The target is a co-chaperone DjlA N-terminal domain-containing protein from Methyloceanibacter: MKASKEEVAGSMGTDADWVLKAMVAVAASDGHLDSREVGLIQQVYEDRTGRKLTADEVARAVDANARGDVLAQFGAASKTLDMETKEEMVRAAYLVLLADDRIAGEERKKLKDISGALQIPEIHFGAILEDLALWLAKIKG

The starting nanobody, numbered sequentially along its chain: QLQLVESGGGLVQAGGSMRLSCAASRNIFGSLVGWHRQAPGKQRELVAKIFLNFTDYADSVKGRFTISRDNTKNTVYLQMNSLKVEDTAVYYCAAAENPGDYSYWGQGTQVTVSS

The two are predicted to dock like this:
């Protein structure tokens, strides 16, 4: 058991912080986002978490993503994250890609790599994507 | 619990324009939102729908109606141009939280197009 309550809370982060990291990882692979993409991340984040996200918070997440080994971070976090949070990470990241009109083979592969680092079983990952594909089919016709 | 409130309806002459608003109680960017209408004696029909940046329209309104949104206001709009008498109906805003049928409905706003 850790001695400091503030240190434990800060070091564990929030589930919402992991959701943001996942969205940034798929959207900002070159380390940059334009203002439209920042807006999309903000809208998806608020939709999924209920918390407003500032542009400064997005910028800091982009910087952290560019400087770190994000897949290694997801791998380490997988041991403490519950499946519900992992599912939200994948869903939020996919929604950003959909809204950005970037659902291509390369972006789908990034999402699969994140899912693998989170140790989400392939069948479960497939079910998440199938559920989201039903949404898309109802809209795009 | 999501709440939807329509506004902007009223009386308009044929050939005129009108904009309806659907104010949501929270962010609905990740939800499928649809405008539906029901004329007297007719079944309710989907008129226009929006999800993220994707839109689609009933054939009867293509080219005349435009669905859009302002995410800073949690509001979805229906711009109706070149209105016809047959567009007279109660217009409902609806949202689907899950892949399936619309689960949340507003109370509706009357649009009456006079000749």
């Amino acid at each position: 058991m850790k001695a400091s309550k503030e240190e434990v809370a800060g070091s564990m982060g929030t589930d919402a912080d992991w959701v943001l990291k996942a969205m940034v990882a798929v959207a900002a692979s070159d380390g940059h986002l334009d203002s439209r993409e920042v807006g999309l991340i903000q809208q998806v984040y608020e939709d999924r978490t209920g918390r407003k996200l500032t542009a400064d918070e997005v910028a800091r997440a982009v910087d952290a993503n560019a400087r770190g080994d994000v897949l290694a971070q997801f791998g380490a976090a997988s041991k403490t994250l519950d499946m519900e949070t992992k599912e939200e990470m994948v869903r939020a990241a996919y929604l950003v890609l959909l809204a950005d009109d970037r659902i291509a083979g390369e972006e789908r592969k990034k999402l699969k790599d994140i899912s693998g680092a989170l140790q989400i079983p392939e069948i479960h990952f497939g079910a998440i994507l199938e559920d989201l594909a039903l949404w898309l089919a109802k809209i795009k016709g | 619990q999501l709440q939807l409130v329509e506004s902007g309806g009223g009386l308009v002459q044929a050939g005129g324009s009108m904009r309806l608003s659907c104010a949501a109680s929270r962010n609905i960017f990740g939800s499928l939102v649809g405008w539906h209408r029901q004329a007297p004696g007719k079944q309710r029909e989907l008129v226009a729908k929006i999800f993220l940046n994707f839109t689609d329209y009933a054939d009867s309104v293509k080219g005349r109606f435009t669905i859009s949104r302002d995410n800073t206001k949690n509001t979805v709009y229906l711009q109706m141009n070149s209105l016809k008498v047959e567009d007279t109906a109660v217009y409902y805003c609806a949202a689907a939280e899950n892949p399936g049928d619309y689960s949340y409905w507003g109370q509706g706003t009357q649009v009456t197009v006079s000749s």

All structures and effects on binding here are computed estimates, untested by experiment.

Is E to R at position 97, where the binder's CDR3 only grazes target W135, an improvement over the starting design? Yes, a large predicted improvement, and we keep it. R97 forms a salt bridge with target D47 and backbone hydrogen bonds with D47 and R48. Pairing with the acid probably outweighs repulsion from nearby R48.

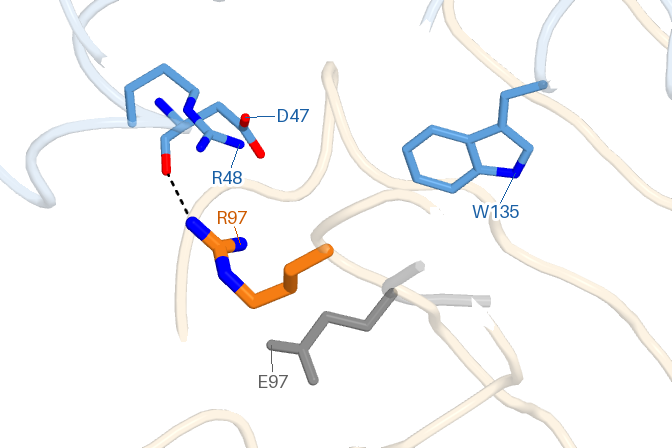
E to R at position 97, with the old side chain gray, the new one orange and target D47, R48 and W135 blue. Dashes in these pictures mark polar contacts in a single prediction; a bond that most other predictions lack is treated as absent in the text.

Does T to I at position 55, a CDR2 residue brushing target I139, compromise binding relative to the best design so far? No, predicted binding improves, so I55 stays. Its contact is just as faint, which leaves the gain unexplained.

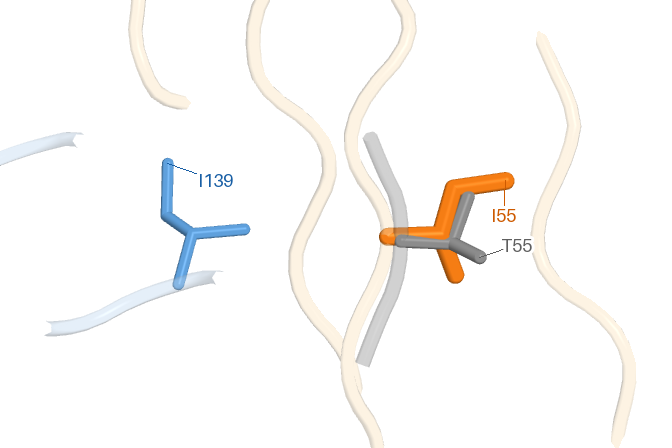
T to I at position 55, with target I139.

Binder I28 and G100 lightly touch target D47 and W135, respectively. What do I to R at position 28 and G to Q at position 100 do to affinity? They lower it sharply in the prediction. The mutant cannot be placed reliably on the target, and we cannot apportion the blame.

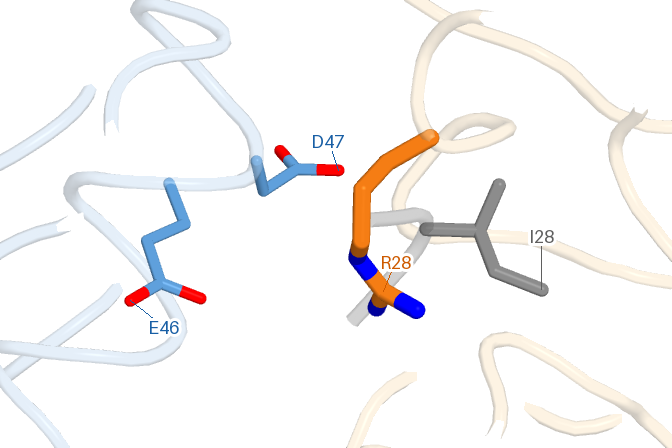
I to R at position 28, laid onto the earlier pose, with target E46 and D47.

Binder A96 now only skims target W135, as I28 does target D47. Is I to V at position 28 with A to Y at position 96 an improvement? Yes, modelled binding improves, and both carry forward. V28 remains marginal, while Y96 rests against W135. Contact between the rings may help, but neither substitution is tested alone.

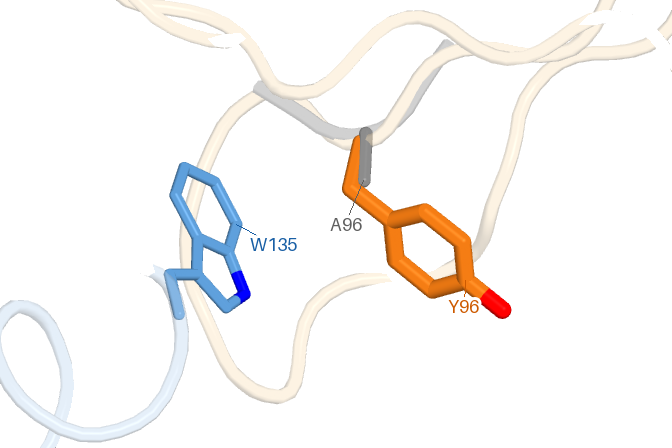
A to Y at position 96, with target W135.

In CDR3, P99 sits against target D131, L132 and W135. Does P to G at position 99 compromise binding? Yes, severely, by the prediction. Glycine only brushes target R91 and D131. In this version of the loop, proline's packing or stiffness seems to matter.

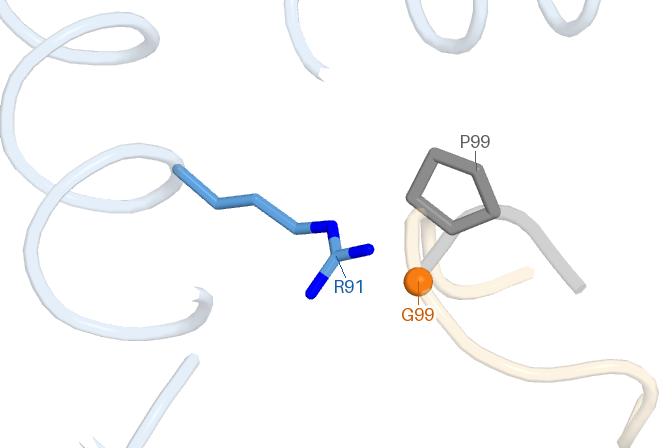
P to G at position 99, the old binder laid onto the new pose, with target R91.

Binder D56 touches target I139, and binder R97 holds target D47 and R48. What do D to T at position 56 and R to E at position 97 do to affinity? Predicted affinity plunges, and no dependable binding arrangement emerges. Returning an acid to the neighborhood of D47 undoes our first gain and is the likely cause, though T56 may contribute.

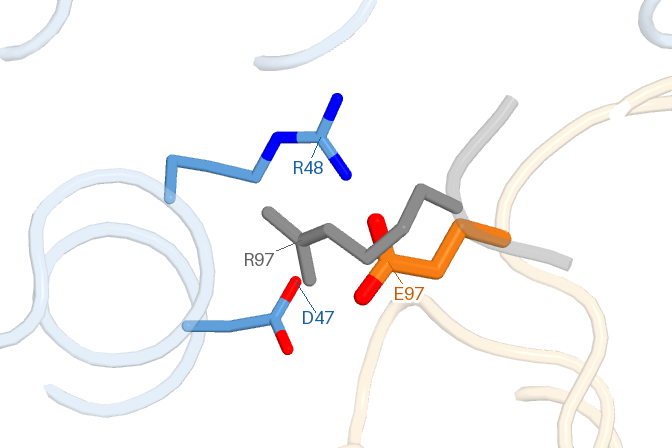
R to E at position 97, with target D47 and R48.

Is F to V at position 54, where CDR2 leans on target L136, an improvement? No, it is a predicted step backward. Valine touches target L136, I139 and K140, but binder K49 loses its hydrogen bond to the backbone of target K138. Touching more residues need not mean fitting better, and the larger ring may suit this helix surface more closely.

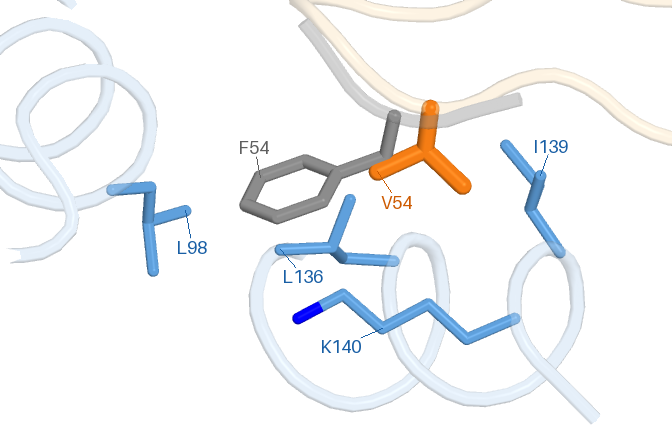
F to V at position 54, with target L98, L136, I139 and K140.

Binder N27 hydrogen-bonds to target Q43 and lies against E46 and D47, while binder P99 covers target D131, L132 and W135. Does N to Q at position 27 with P to D at position 99 compromise binding? Yes, the expected loss is large. The modelled complex is too uncertain to read. A longer amide might fit poorly, or aspartate might repel D131, but we cannot separate the two.

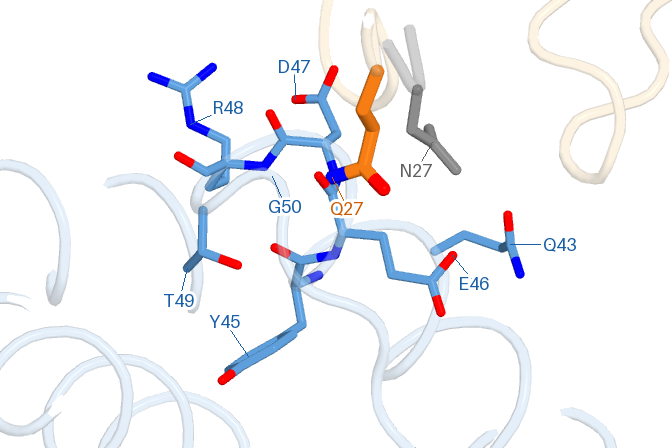
N to Q at position 27, laid onto the earlier pose, with target residues including Q43, E46 and D47.

Binder R26 hydrogen-bonds to the backbone of target D47 and R48, and binder F54 meets target L136. What do R to T at position 26 and F to L at position 54 do to affinity? They greatly lower the computed affinity. T26 makes no lasting contact, L54 touches target I139, and binder N27 loses its bond to target Q43. Losing arginine's backbone grip plausibly hurts, as may losing the ring.

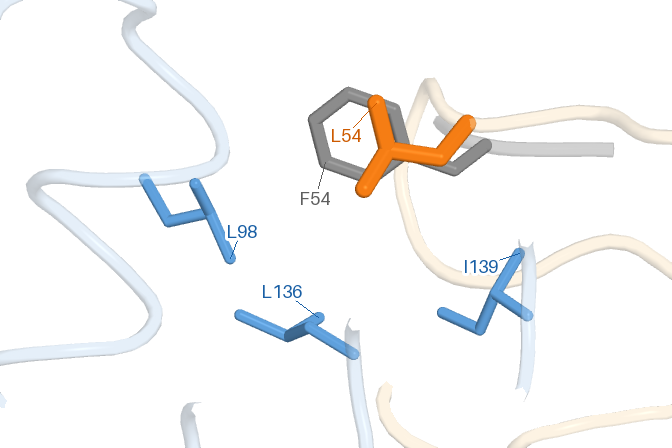
F to L at position 54, with target L98, L136 and I139.

Return to binder D56, beside target I139, and binder R97, paired with target D47. Is D to E at position 56 with R to Y at position 97 an improvement? No, predicted binding takes a long step backward. E56 reaches target I139 and K140. Y97 keeps the backbone bond to target R48 but loses both links to D47, again suggesting that this position needs its positive charge, although E56 is not tested separately.

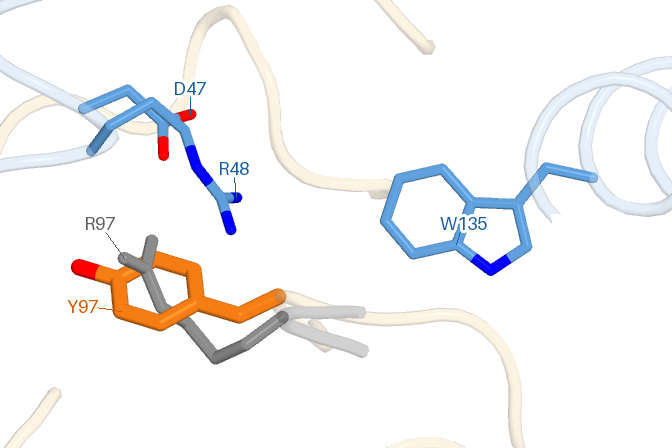
R to Y at position 97, with target D47, R48 and W135.

Binder Y96 and P99 both press against target W135, with the proline also meeting D131 and L132. Does Y to A at position 96 with P to G at position 99 compromise binding? No, it is a predicted improvement and becomes the best design so far. A96 still contacts W135, G99 touches the target only lightly, and binder G100 gains a backbone hydrogen bond to W135. The same glycine fares badly alongside Y96, so these positions appear coupled: perhaps the loop can settle against W135 in this way only when both are small.

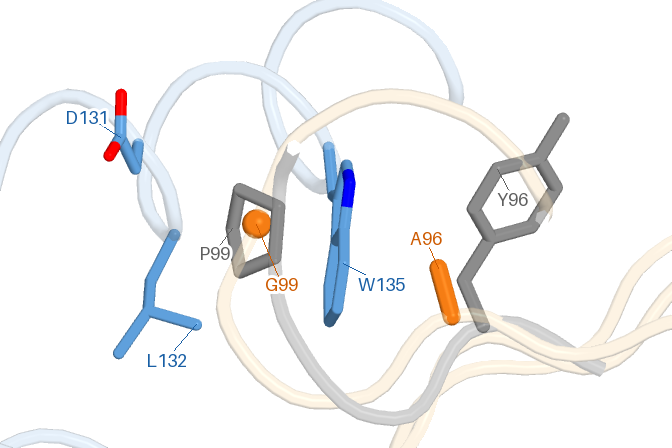
Y to A at position 96 and P to G at position 99, with target D131, L132 and W135.

Binder S31 hydrogen-bonds to target D47, and binder L52 nestles against target L95, L98 and A99. What do S to Y at position 31 and L to I at position 52 do to affinity? Expected affinity falls steeply, with no trustworthy placement of the binder. Tyrosine's bulk or isoleucine's branching near the backbone could each spoil the fit.

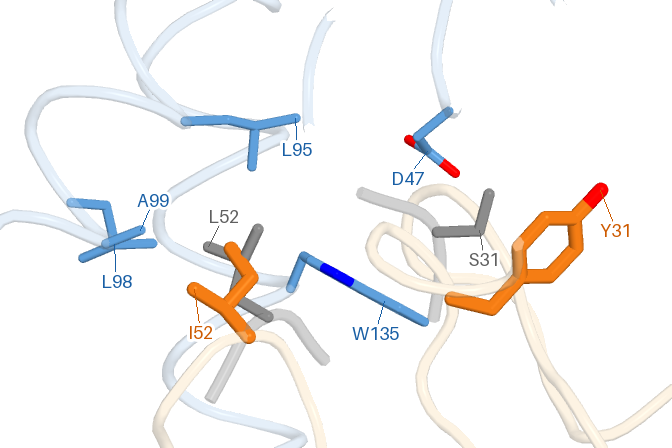
S to Y at position 31 and L to I at position 52, with target D47, L95, L98, A99 and W135.

Is G to I at position 100, where the binder's backbone bonds to target W135, an improvement? No, it is a major predicted setback. Isoleucine lies against target W135 and K138, but the hydrogen bond disappears, and binder A96 and N98 lose their packing against target W135 and R91, respectively. A side chain here probably hinders the loop's close approach.

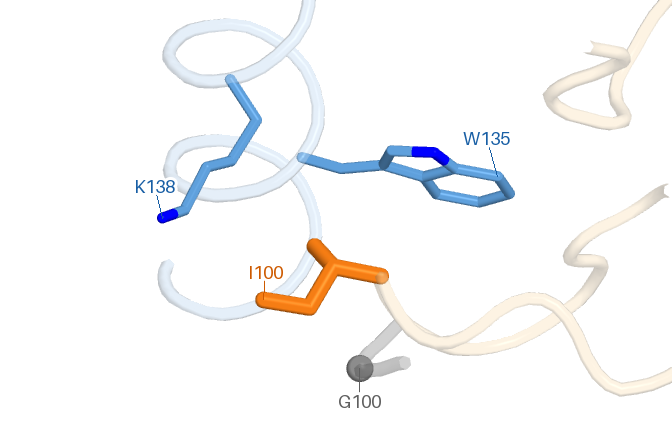
G to I at position 100, with target W135 and K138.

Does S to Y at position 31 alone, replacing the serine bonded to target D47, compromise binding? Yes, modelled binding suffers greatly. Tyrosine touches D47 without a hydrogen bond, and binder R97 loses its salt bridge and hydrogen bond to that residue. The ring seems to crowd a shared polar site. This could suffice to explain the earlier double mutant, leaving the effect of I52 unknown.

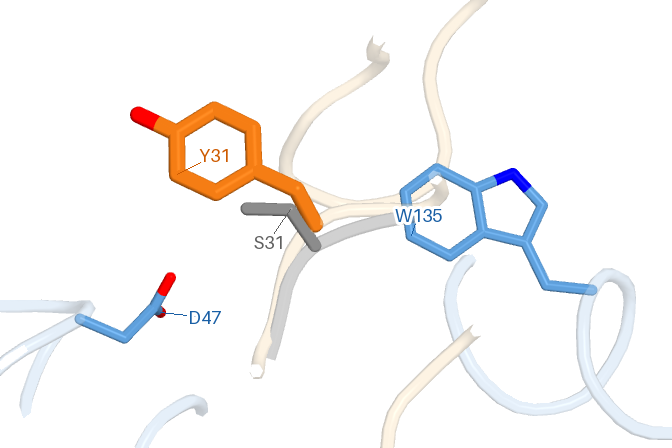
S to Y at position 31, with target D47 and W135.

What does R to P at position 26, where CDR1 grips the backbone of target D47 and R48, do to affinity? It lowers predicted affinity drastically. Proline touches target G50 instead, and binder R97 loses its backbone bond to target R48. Proline cannot donate hydrogen bonds and, like threonine earlier, presumably lacks arginine's reach.

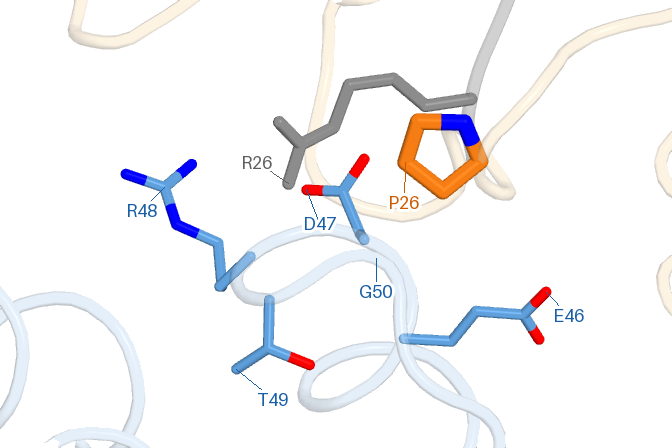
R to P at position 26, with target residues including D47, R48 and G50.

Is I to V at position 55, in faint contact with target I139, an improvement? No, its predicted binding is on par, and we retain I55. Valine grazes I139 too, so the extra carbon apparently matters little.

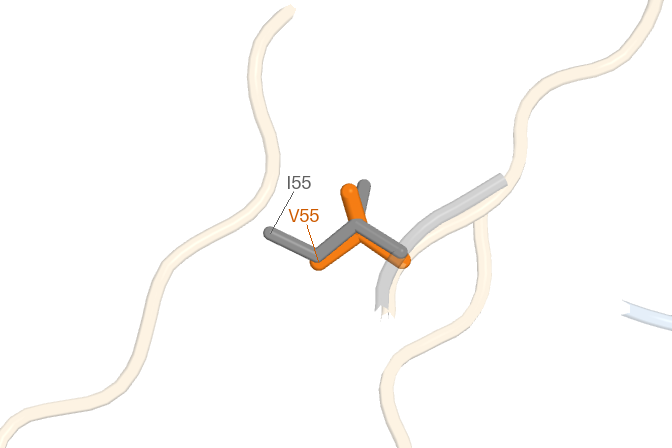
I to V at position 55, with no target residue close enough to be drawn.

The best design overall carries V28, I55, R97 and G99, and is predicted to bind far better than the start, with a confidently modelled interface: QLQLVESGGGLVQAGGSMRLSCAASRNVFGSLVGWHRQAPGKQRELVAKIFLNFIDYADSVKGRFTISRDNTKNTVYLQMNSLKVEDTAVYYCAAARNGGDYSYWGQGTQVTVSS

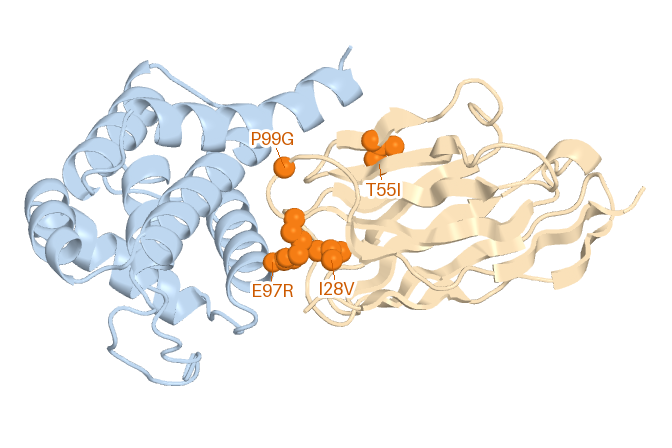
The final complex, target pale blue and binder pale orange, with side chains that differ from the start as orange spheres.

So what does this target want from a binder? Around target D47 and R48, the predictions favor a polar network: arginine at binder position 97 for the salt bridge, arginine at 26 to reach the backbone, and a small serine at 31, with binder N27 bonding to target Q43 nearby.

Along the helices, the models favor hydrophobic cover. Binder F29 meets target L40, V44 and A99, and binder F51 and L52 meet target L95 and L98, though none of these three is varied alone. Phenylalanine is preferred at 54, against target L136 and I139, and isoleucine or valine serves at 55. Beside target W135, the favored CDR3 combines the small residues A96, G99 and G100.

The predictions argue against an acid at binder position 97, bulk at 31 or 100, shorter side chains at 26 or 54, and glycine at 99 while tyrosine occupies 96.